# Fitting a minibinder to a Flavobacterium XRE family regulator

The binder covers a largely hydrophobic surface of an XRE family transcriptional regulator from Flavobacterium, formed by the two ends of the target's chain and the helices and loops beside them. The binder has 73 residues and meets this surface mainly with two helices.

Target sequence: MMSEEFLKKLGHNISVRAKAKFKTNLEFADACDIDETSIRRILKGKQNFSINIFLKICNALDIKMSELLSELNM

Starting binder: DSEIELSDATANKLFRFFAEKYEYLAEAAEEVDEEEEDEEKAAKLKAAAKRIKRLFVRFLDFLENKGILRPSQ

Modelled complex:
Amino acid sequence: MMSEEFLKKLGHNISVRAKAKFKTNLEFADACDIDETSIRRILKGKQNFSINIFLKICNALDIKMSELLSELNM
Amino acid sequence: DSEIELSDATANKLFRFFAEKYEYLAEAAEEVDEEEEDEEKAAKLKAAAKRIKRLFVRFLDFLENKGILRPSQ
């Protein structure tokens, strides 16, 4: 189970990229094919998402999972 | 169009394992460093955390390059 701190840091990195590409969380969620409530929770680090969800997010952001994770610092 | 169930489940387990290990080592290193108990131990834990992160990144890169995870499923 991924921790709250890890999920918050990852959610922040996701949020920065999403805000640069999409006007709203709804537009971002639609691009991911993920419901908006789940997207909001992911961005706040409140959802322990699967690797499949992570891939959907990275695809919408046009970035590899490996690249997004490499930017993460604990 | 069926997914290999073992592959997805295994990938998810490894995803969580790497995340948990990285965080554990990073938090342990910070705790030792903050208490100033053992600088060598803190340095070793930080190095271990960096190594786990590097393996984590390589794991994700491998999955992406081999197409093991279906991007549109």

All structures and all judgements of binding here come from computation, not measurement. Each mutant is compared with the baseline, the best design so far. Target residues are always marked as such; all others belong to the binder.

## Glu30Lys/Arg70Thr

Glu30, in helix 1, has no steady target contact, and loop residue Arg70 grazes target Leu55. What happens to binding with these mutations?

Result: It is predicted to improve, and this mutant becomes the baseline. Lys30 hydrogen-bonds to the backbone of target Met74, while Thr70 makes no steady contact. A positive charge plausibly suits the target's C-terminus, though neither mutation is tested alone.

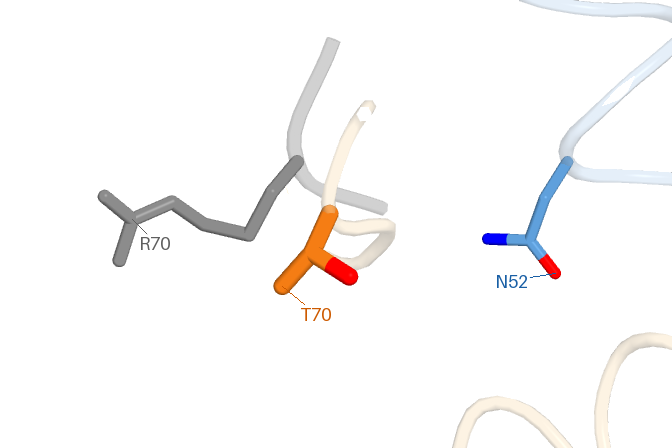
Arg70Thr near target Asn52, with the old side chain gray, the new one orange and target residues blue. Each close-up shows one of several predicted models, with close polar atoms joined by dashes; the text counts only contacts that most of the models share.

## Glu20Asn/Tyr22Trp/Leu69Val

In helix 1, Glu20 and Tyr22 pack against and hydrogen-bond to target Met1 and Met74, respectively. Loop residue Leu69 rests on target Leu55. How is binding affected?

Result: Positively, in the prediction, so all three mutations join the baseline. Trp22 spreads across target Phe6, Leu69, Leu72, Asn73 and Met74. Asn20 keeps the backbone bond to target Met1, and Val69 meets target Ile51 and Asn52. Extra buried surface may help, but the credit cannot be divided.

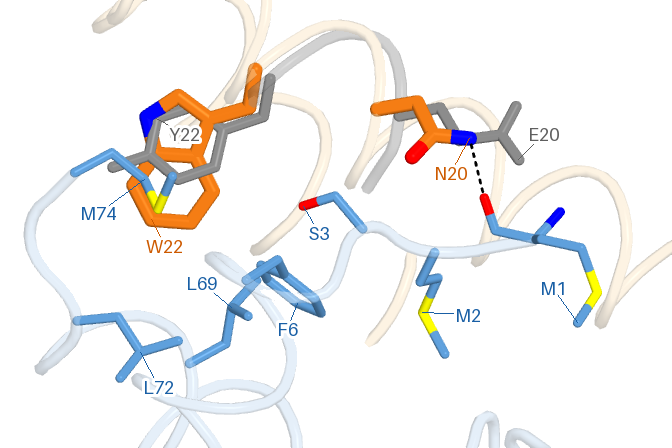
Tyr22Trp and Glu20Asn with target Met1, Phe6, Leu69 and Met74.

## Glu3Pro/Ala11Leu/Glu23Ile

Loop residue Glu3 makes no steady contact. In helix 1, Ala11 brushes target Ile51, and Glu23 hydrogen-bonds to target Ser3 and lies against target Met74. In which direction does this mutant push binding?

Result: Nowhere; predicted binding stays put, as does the baseline. Pro3 and Leu11 add no contacts. Ile23 packs against target Glu5, Phe6 and Met74, perhaps offsetting the lost hydrogen bond.

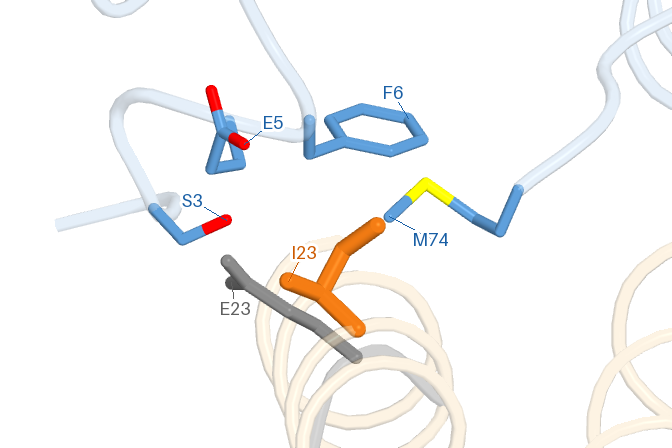
Glu23Ile with target Ser3, Glu5, Phe6 and Met74.

## Ala19Gly/Glu27Asp/Asn65Asp

Ala19, in helix 1, nestles against target Met2 and Phe6. Glu27 has no steady partner, and Asn65 in helix 2 skims target Lys64. Should these mutations go into affinity maturation?

Result: No; they are predicted to undermine binding. Gly19 scarcely reaches either residue, and Asp27 sits near the like charge of target Glu5. These costs apparently outweigh a new salt bridge from Asp65 to target Lys64.

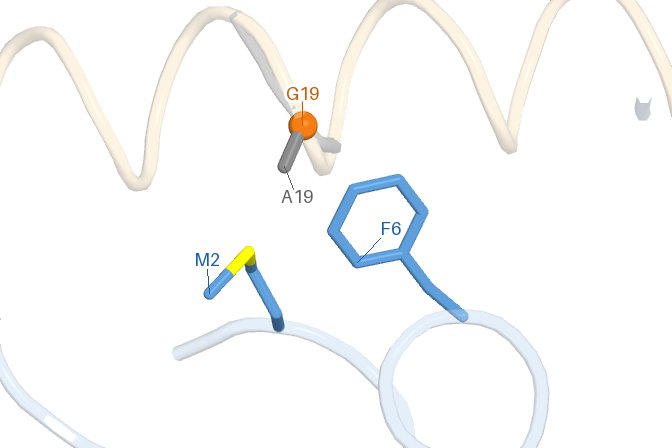
Ala19Gly with target Met2 and Phe6.

## Ala19Gly/Glu23Ile/Ile52Gln

Ala19 touches target Met2 and Phe6, Glu23 touches target Ser3 and Met74, and Ile52 in helix 2 has no steady contact. What is the consequence for target engagement?

Result: Probably weaker engagement, by the prediction. Gly19 only grazes target Phe6, Ile23 packs on target Phe6 and Met74, and Gln52 finds no partner. Since Ile23 was tolerated earlier, suspicion falls on glycine, which removes a packing methyl group and favors helices less.

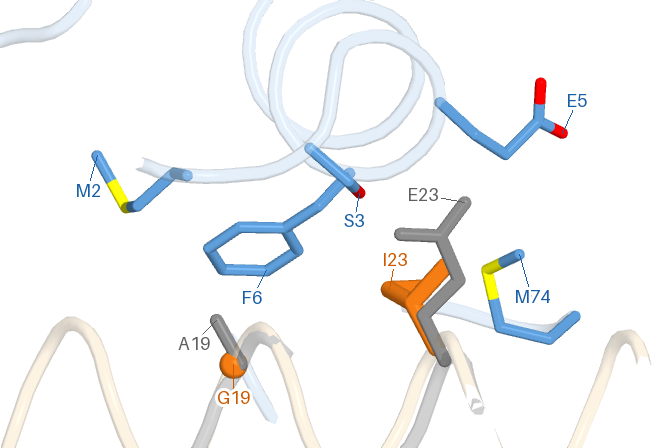
Glu23Ile and Ala19Gly with target Met2, Ser3, Phe6 and Met74.

## Arg16Leu/Phe56Leu

Arg16 in helix 1 lies on target Met2, and Phe56 in helix 2 spans target Phe6 and Leu69. What happens to binding with leucine at both?

Result: Predicted binding gets weaker. Leu16 keeps its contact, but Leu56 reaches only target Leu69. The lost packing between aromatic rings is the likelier cause.

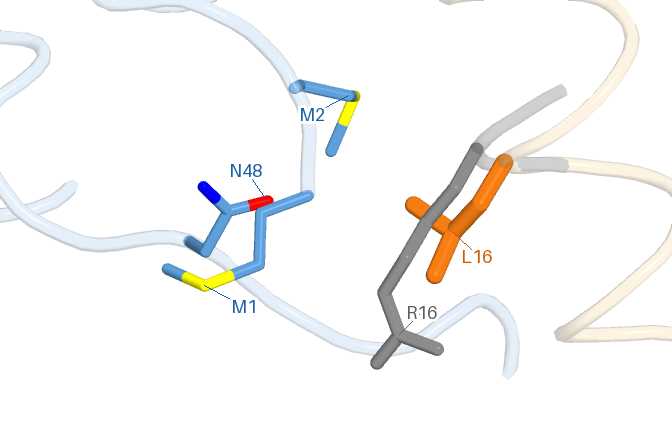
Arg16Leu with target Met1, Met2 and Asn48.

## Arg16Ala/Ala19Gly

Both original residues contact target Met2, and Ala19 also meets target Phe6. How is binding affected by trimming them?

Result: Negatively, according to the model. Ala16 touches target Met1 instead, and Gly19 again keeps only a faint contact with target Phe6. The recurrence suggests that the methyl group at 19 matters.

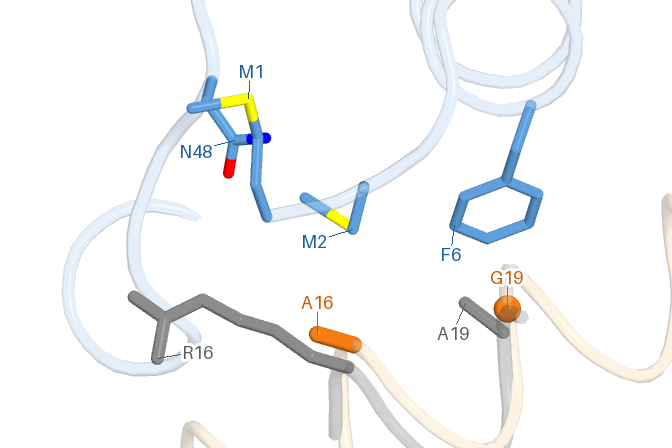
Arg16Ala and Ala19Gly with target Met1, Met2 and Phe6.

## Trp22Tyr/Ala26Val/Arg58Glu

Trp22 covers target Phe6 and the C-terminal stretch, Ala26 in helix 1 touches target Met74, and Arg58 in helix 2 has no steady contact. Which way does binding move?

Result: Predicted binding stays about level, and the baseline stands. Tyr22 retains only target Phe6, Val26 stays on target Met74, and Glu58 makes no steady contact. Tryptophan's broad coverage therefore looks dispensable in this combination.

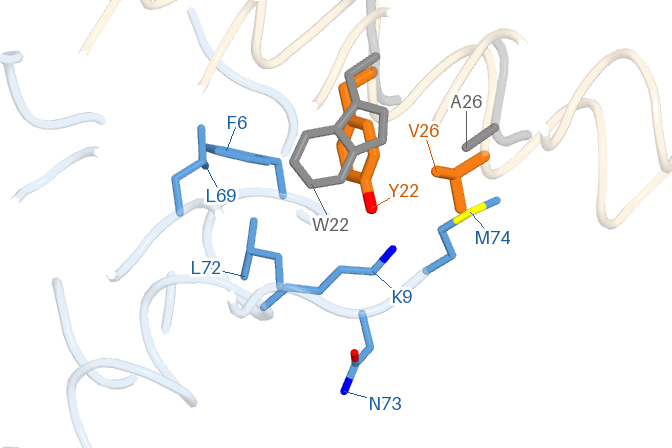
Trp22Tyr and Ala26Val with target Phe6, Leu69 and Met74.

## Ala11Ile/Glu64Ile

Ala11 brushes target Ile51. Glu64, in helix 2, packs along target Lys64 and Met65 and hydrogen-bonds to target Ser66 and the backbone of target Met65. Should this pair go into affinity maturation?

Result: No; it is expected to weaken binding. Ile11 packs on target Ile51, and Ile64 on target Leu55 and Met65. However, isoleucine's side chain cannot accept hydrogen bonds, which probably leaves this polar spot unsatisfied.

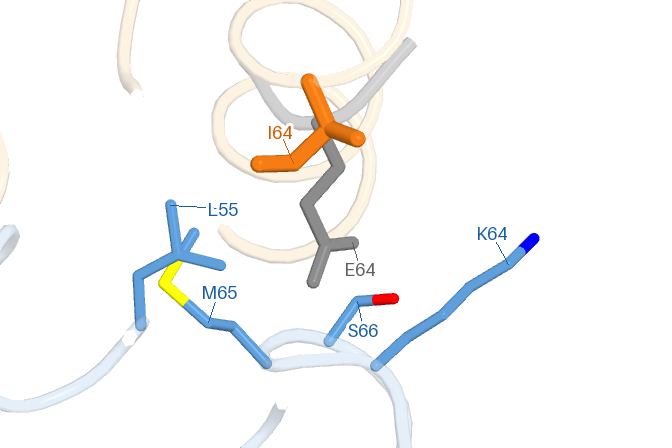
Glu64Ile with target Leu55, Lys64, Met65 and Ser66.

## Ala11Leu/Trp22Ile/Ala26Leu

Ala11 lies at the edge of target Ile51, while Trp22 and Ala26 share target Met74, with Trp22 also reaching target Phe6 and its neighbors. What follows for engagement?

Result: Probably no change in modelled engagement, so the baseline remains. Ile22 holds only target Met74, and both leucines make just glancing contacts. Position 22 seems not to require a ring.

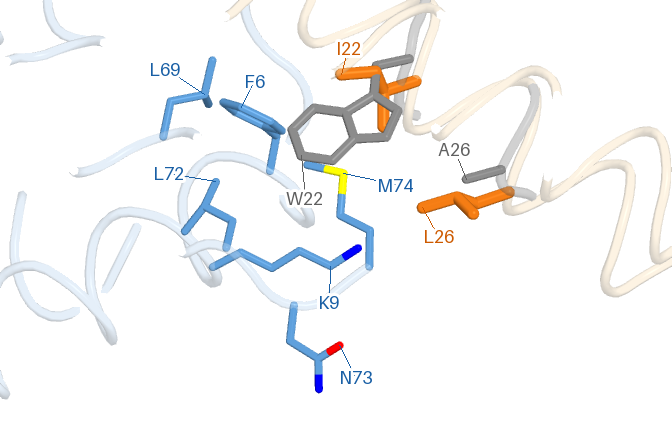
Trp22Ile and Ala26Leu with target Phe6, Lys9 and Met74.

## Ala19Gly/Phe56Gly

From opposite helices, Ala19 and Phe56 converge on target Phe6, and they also touch target Met2 and Leu69, respectively. What happens to binding with two glycines?

Result: Predicted binding gets much weaker. Gly19 merely skims target Phe6, and Gly56 target Leu69. Losing both side chains probably opens a cavity and loosens both helices.

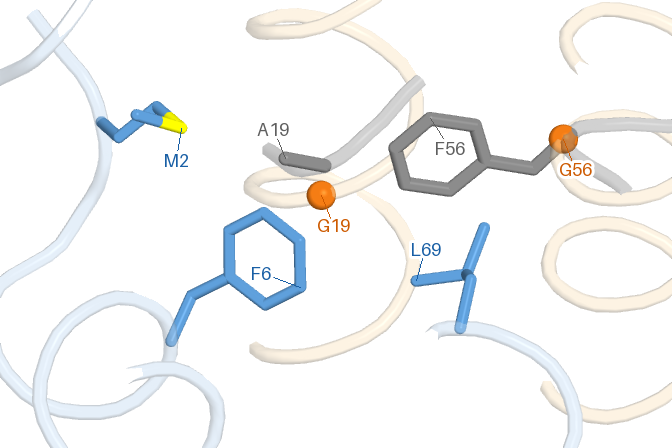
Ala19Gly and Phe56Gly with target Met2, Phe6 and Leu69.

## Arg16Ser/Leu60Glu

Arg16 rests on target Met2. Leu60, in helix 2, sits among target Ile51, Met65, Ser66 and Leu69. How is binding affected?

Result: Very negatively, in the prediction. The model finds no reliable bound arrangement, so new contacts cannot be read. Burying a charge among hydrophobic side chains at position 60 is the likely problem.

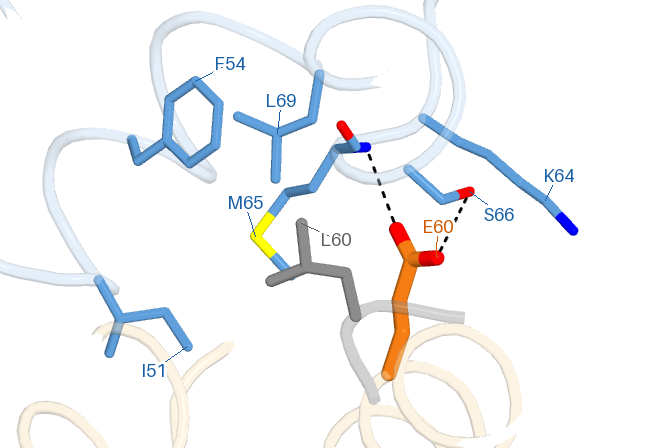
Leu60Glu with target Ile51, Met65, Ser66 and Leu69.

## Arg16Val/Phe59Val

Arg16 contacts target Met2, and Phe59 in helix 2 just reaches target Ile51. In which direction do two valines push binding?

Result: Neither way, by the prediction, and the baseline is kept. Val16 packs against target Met1 and Met2, while Val59 has no steady contact. Arginine thus seems unnecessary, which points toward the accompanying mutations in the earlier losses involving position 16.

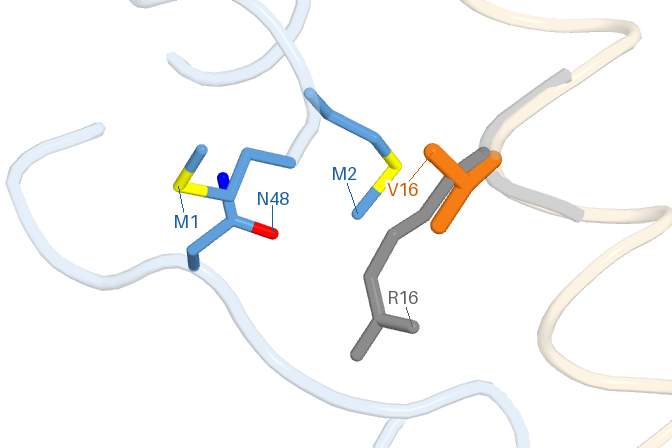
Arg16Val with target Met1, Met2 and Asn48.

## Asn12Trp/Phe15Tyr/Glu64Asp

In helix 1, Asn12 hydrogen-bonds to target Asn52 and the backbone of target Ile51, and Phe15 packs among target Met2, Phe49, Ser50, Ile51 and Phe54. Glu64 bonds to target Met65 and Ser66. Should this mutant advance to affinity maturation?

Result: No; it is predicted to undermine binding severely. Trp12 lies on target Asn48, Phe49 and Ser50 with neither hydrogen bond, and Tyr15 loses target Phe49 and Ser50. Asp64 preserves its bonds, so the helix 1 mutations look more responsible.

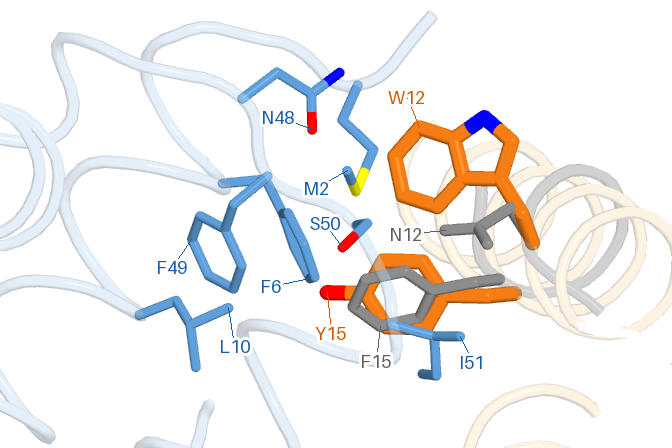
Phe15Tyr and Asn12Trp with target Met2, Asn48, Phe49, Ser50 and Ile51.

## Ala19Ser/Val57Ala/Glu64Ser

Ala19 meets target Met2 and Phe6, Val57 in helix 2 covers target Ser66 and Ser70, and Glu64 bonds to target Met65 and Ser66. What is the consequence for engagement?

Result: Far weaker engagement is predicted. Ser19 keeps its contacts, but Ala57 hardly touches target Ser66, and Ser64 makes neither hydrogen bond. Two shortened side chains probably loosen the hold of helix 2.

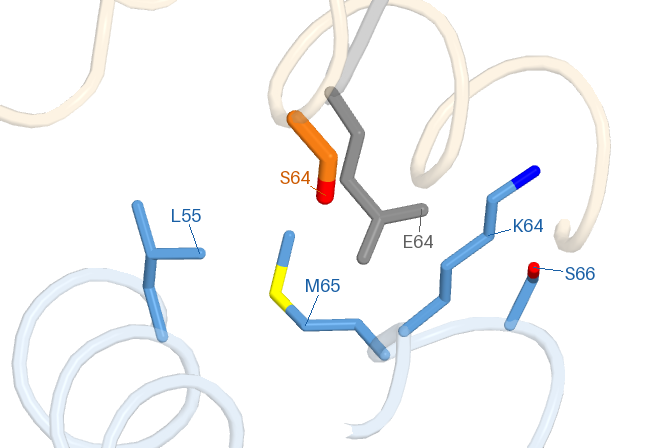
Glu64Ser with target Leu55, Lys64, Met65 and Ser66.

## Asp8Glu/Phe15His/Leu60Ala

Asp8, in helix 1, hydrogen-bonds to target Asn52, while Phe15 and Leu60 fill hydrophobic sites on either side of target Ile51. What happens to binding?

Result: It weakens sharply in the model. Glu8 keeps the bond, but His15 loses target Phe49 and Ser50, and Ala60 loses target Ile51 and Leu69. A more polar ring and a smaller side chain likely leave both sites poorly filled.

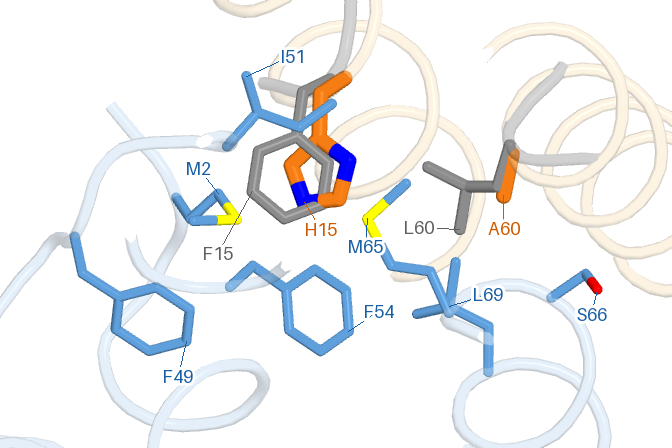
Phe15His and Leu60Ala with target Phe49, Ile51, Met65 and Leu69.

## Asp8Glu/Phe15Tyr

Asp8 bonds to target Asn52, and Phe15 sits against target Met2, Phe49, Ser50, Ile51 and Phe54. How is binding affected by these conservative mutations?

Result: Negatively, as computed. Glu8 retains the bond, whereas Tyr15 again gives up target Phe49 and Ser50. The site apparently accommodates an added hydroxyl poorly.

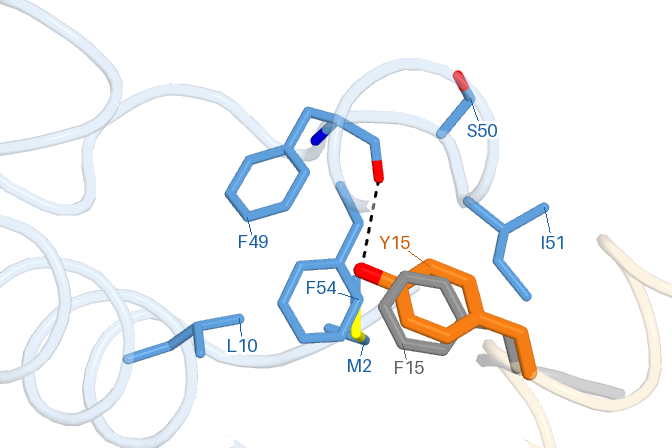
Phe15Tyr with target Met2, Phe49, Ser50, Ile51 and Phe54.

## Trp22Tyr/Glu64Gln/Ser72Asn

Trp22 covers target Phe6 and the C-terminal stretch, Glu64 bonds to target Met65 and Ser66, and loop residue Ser72 brushes target Lys56. Which way does binding go?

Result: Predicted binding holds roughly steady, leaving the baseline in place. Tyr22 contacts target Phe6 and Met74, and Asn72 has no steady partner. Gln64 keeps the backbone bond to target Met65, suggesting that this bond matters more than the charge.

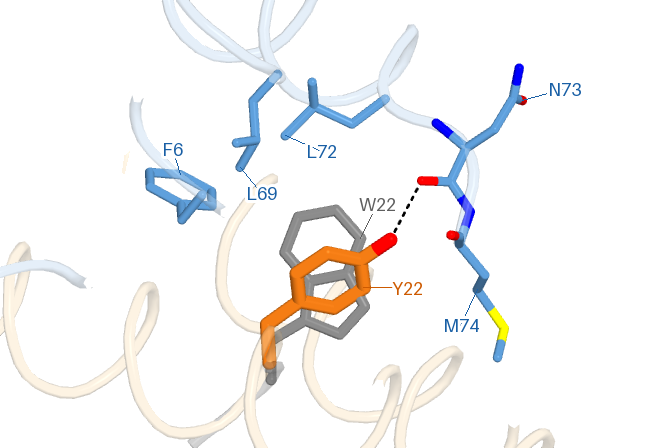
Trp22Tyr with target Phe6, Leu69, Leu72 and Met74.

## Phe15Val/Asn20Asp/Thr70Ser

Phe15 fills its site beside target Ile51 and Phe54, Asn20 bonds to the backbone of target Met1, and the backbone of Thr70 bonds to target Asn52. Should these mutations go into affinity maturation?

Result: No; the prediction is weaker binding. Asp20 adds a backbone bond to target Met2 and Ser70 keeps its bond, but Val15 reaches only target Ile51. Valine is probably too small for the site.

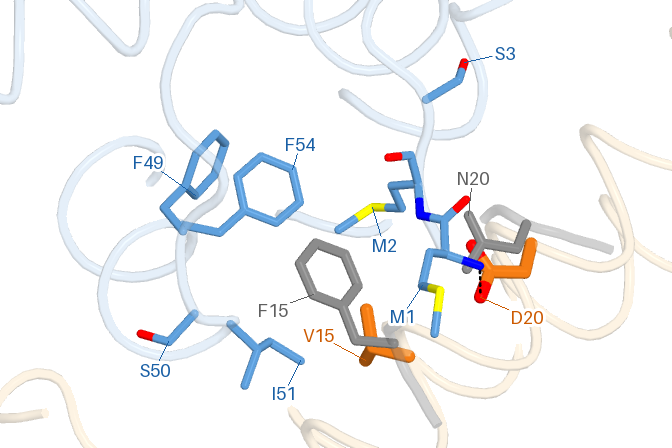
Phe15Val and Asn20Asp with target Met1, Met2, Ile51 and Phe54.

## What this target wants

The best design carries Glu20Asn/Tyr22Trp/Glu30Lys/Leu69Val/Arg70Thr. Its interface is modelled with confidence, and it is predicted to bind better than the starting binder.

Final binder: DSEIELSDATANKLFRFFANKWEYLAEAAKEVDEEEEDEEKAAKLKAAAKRIKRLFVRFLDFLENKGIVTPSQ

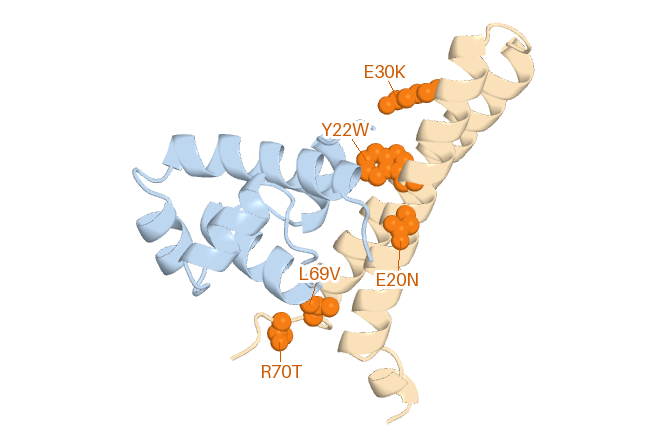
The whole final complex, with the target pale blue, the binder pale orange and side chains that differ from the start as orange spheres.

Every mutant combines mutations, so preferences at single positions are inferences. The predictions favor a closely fitted hydrophobic center: Phe15 against target Phe49, Ile51 and Phe54, Ala19 and Phe56 around target Phe6, and Leu60 between target Ile51, Met65 and Leu69. Around it they favor keeping Val57 and the hydrogen-bonding side chains of Asn12 and Glu64, with glutamine tolerated at 64. Positions 16, 22, 23 and 26 appear more permissive, accepting several hydrophobic alternatives without predicted gain.

The predictions argue against glycine at 19, smaller side chains at 15, 56 or 60, a polar ring at 15, a charge at 60, and side chains at 12 or 64 that cannot hydrogen-bond to the target's backbone.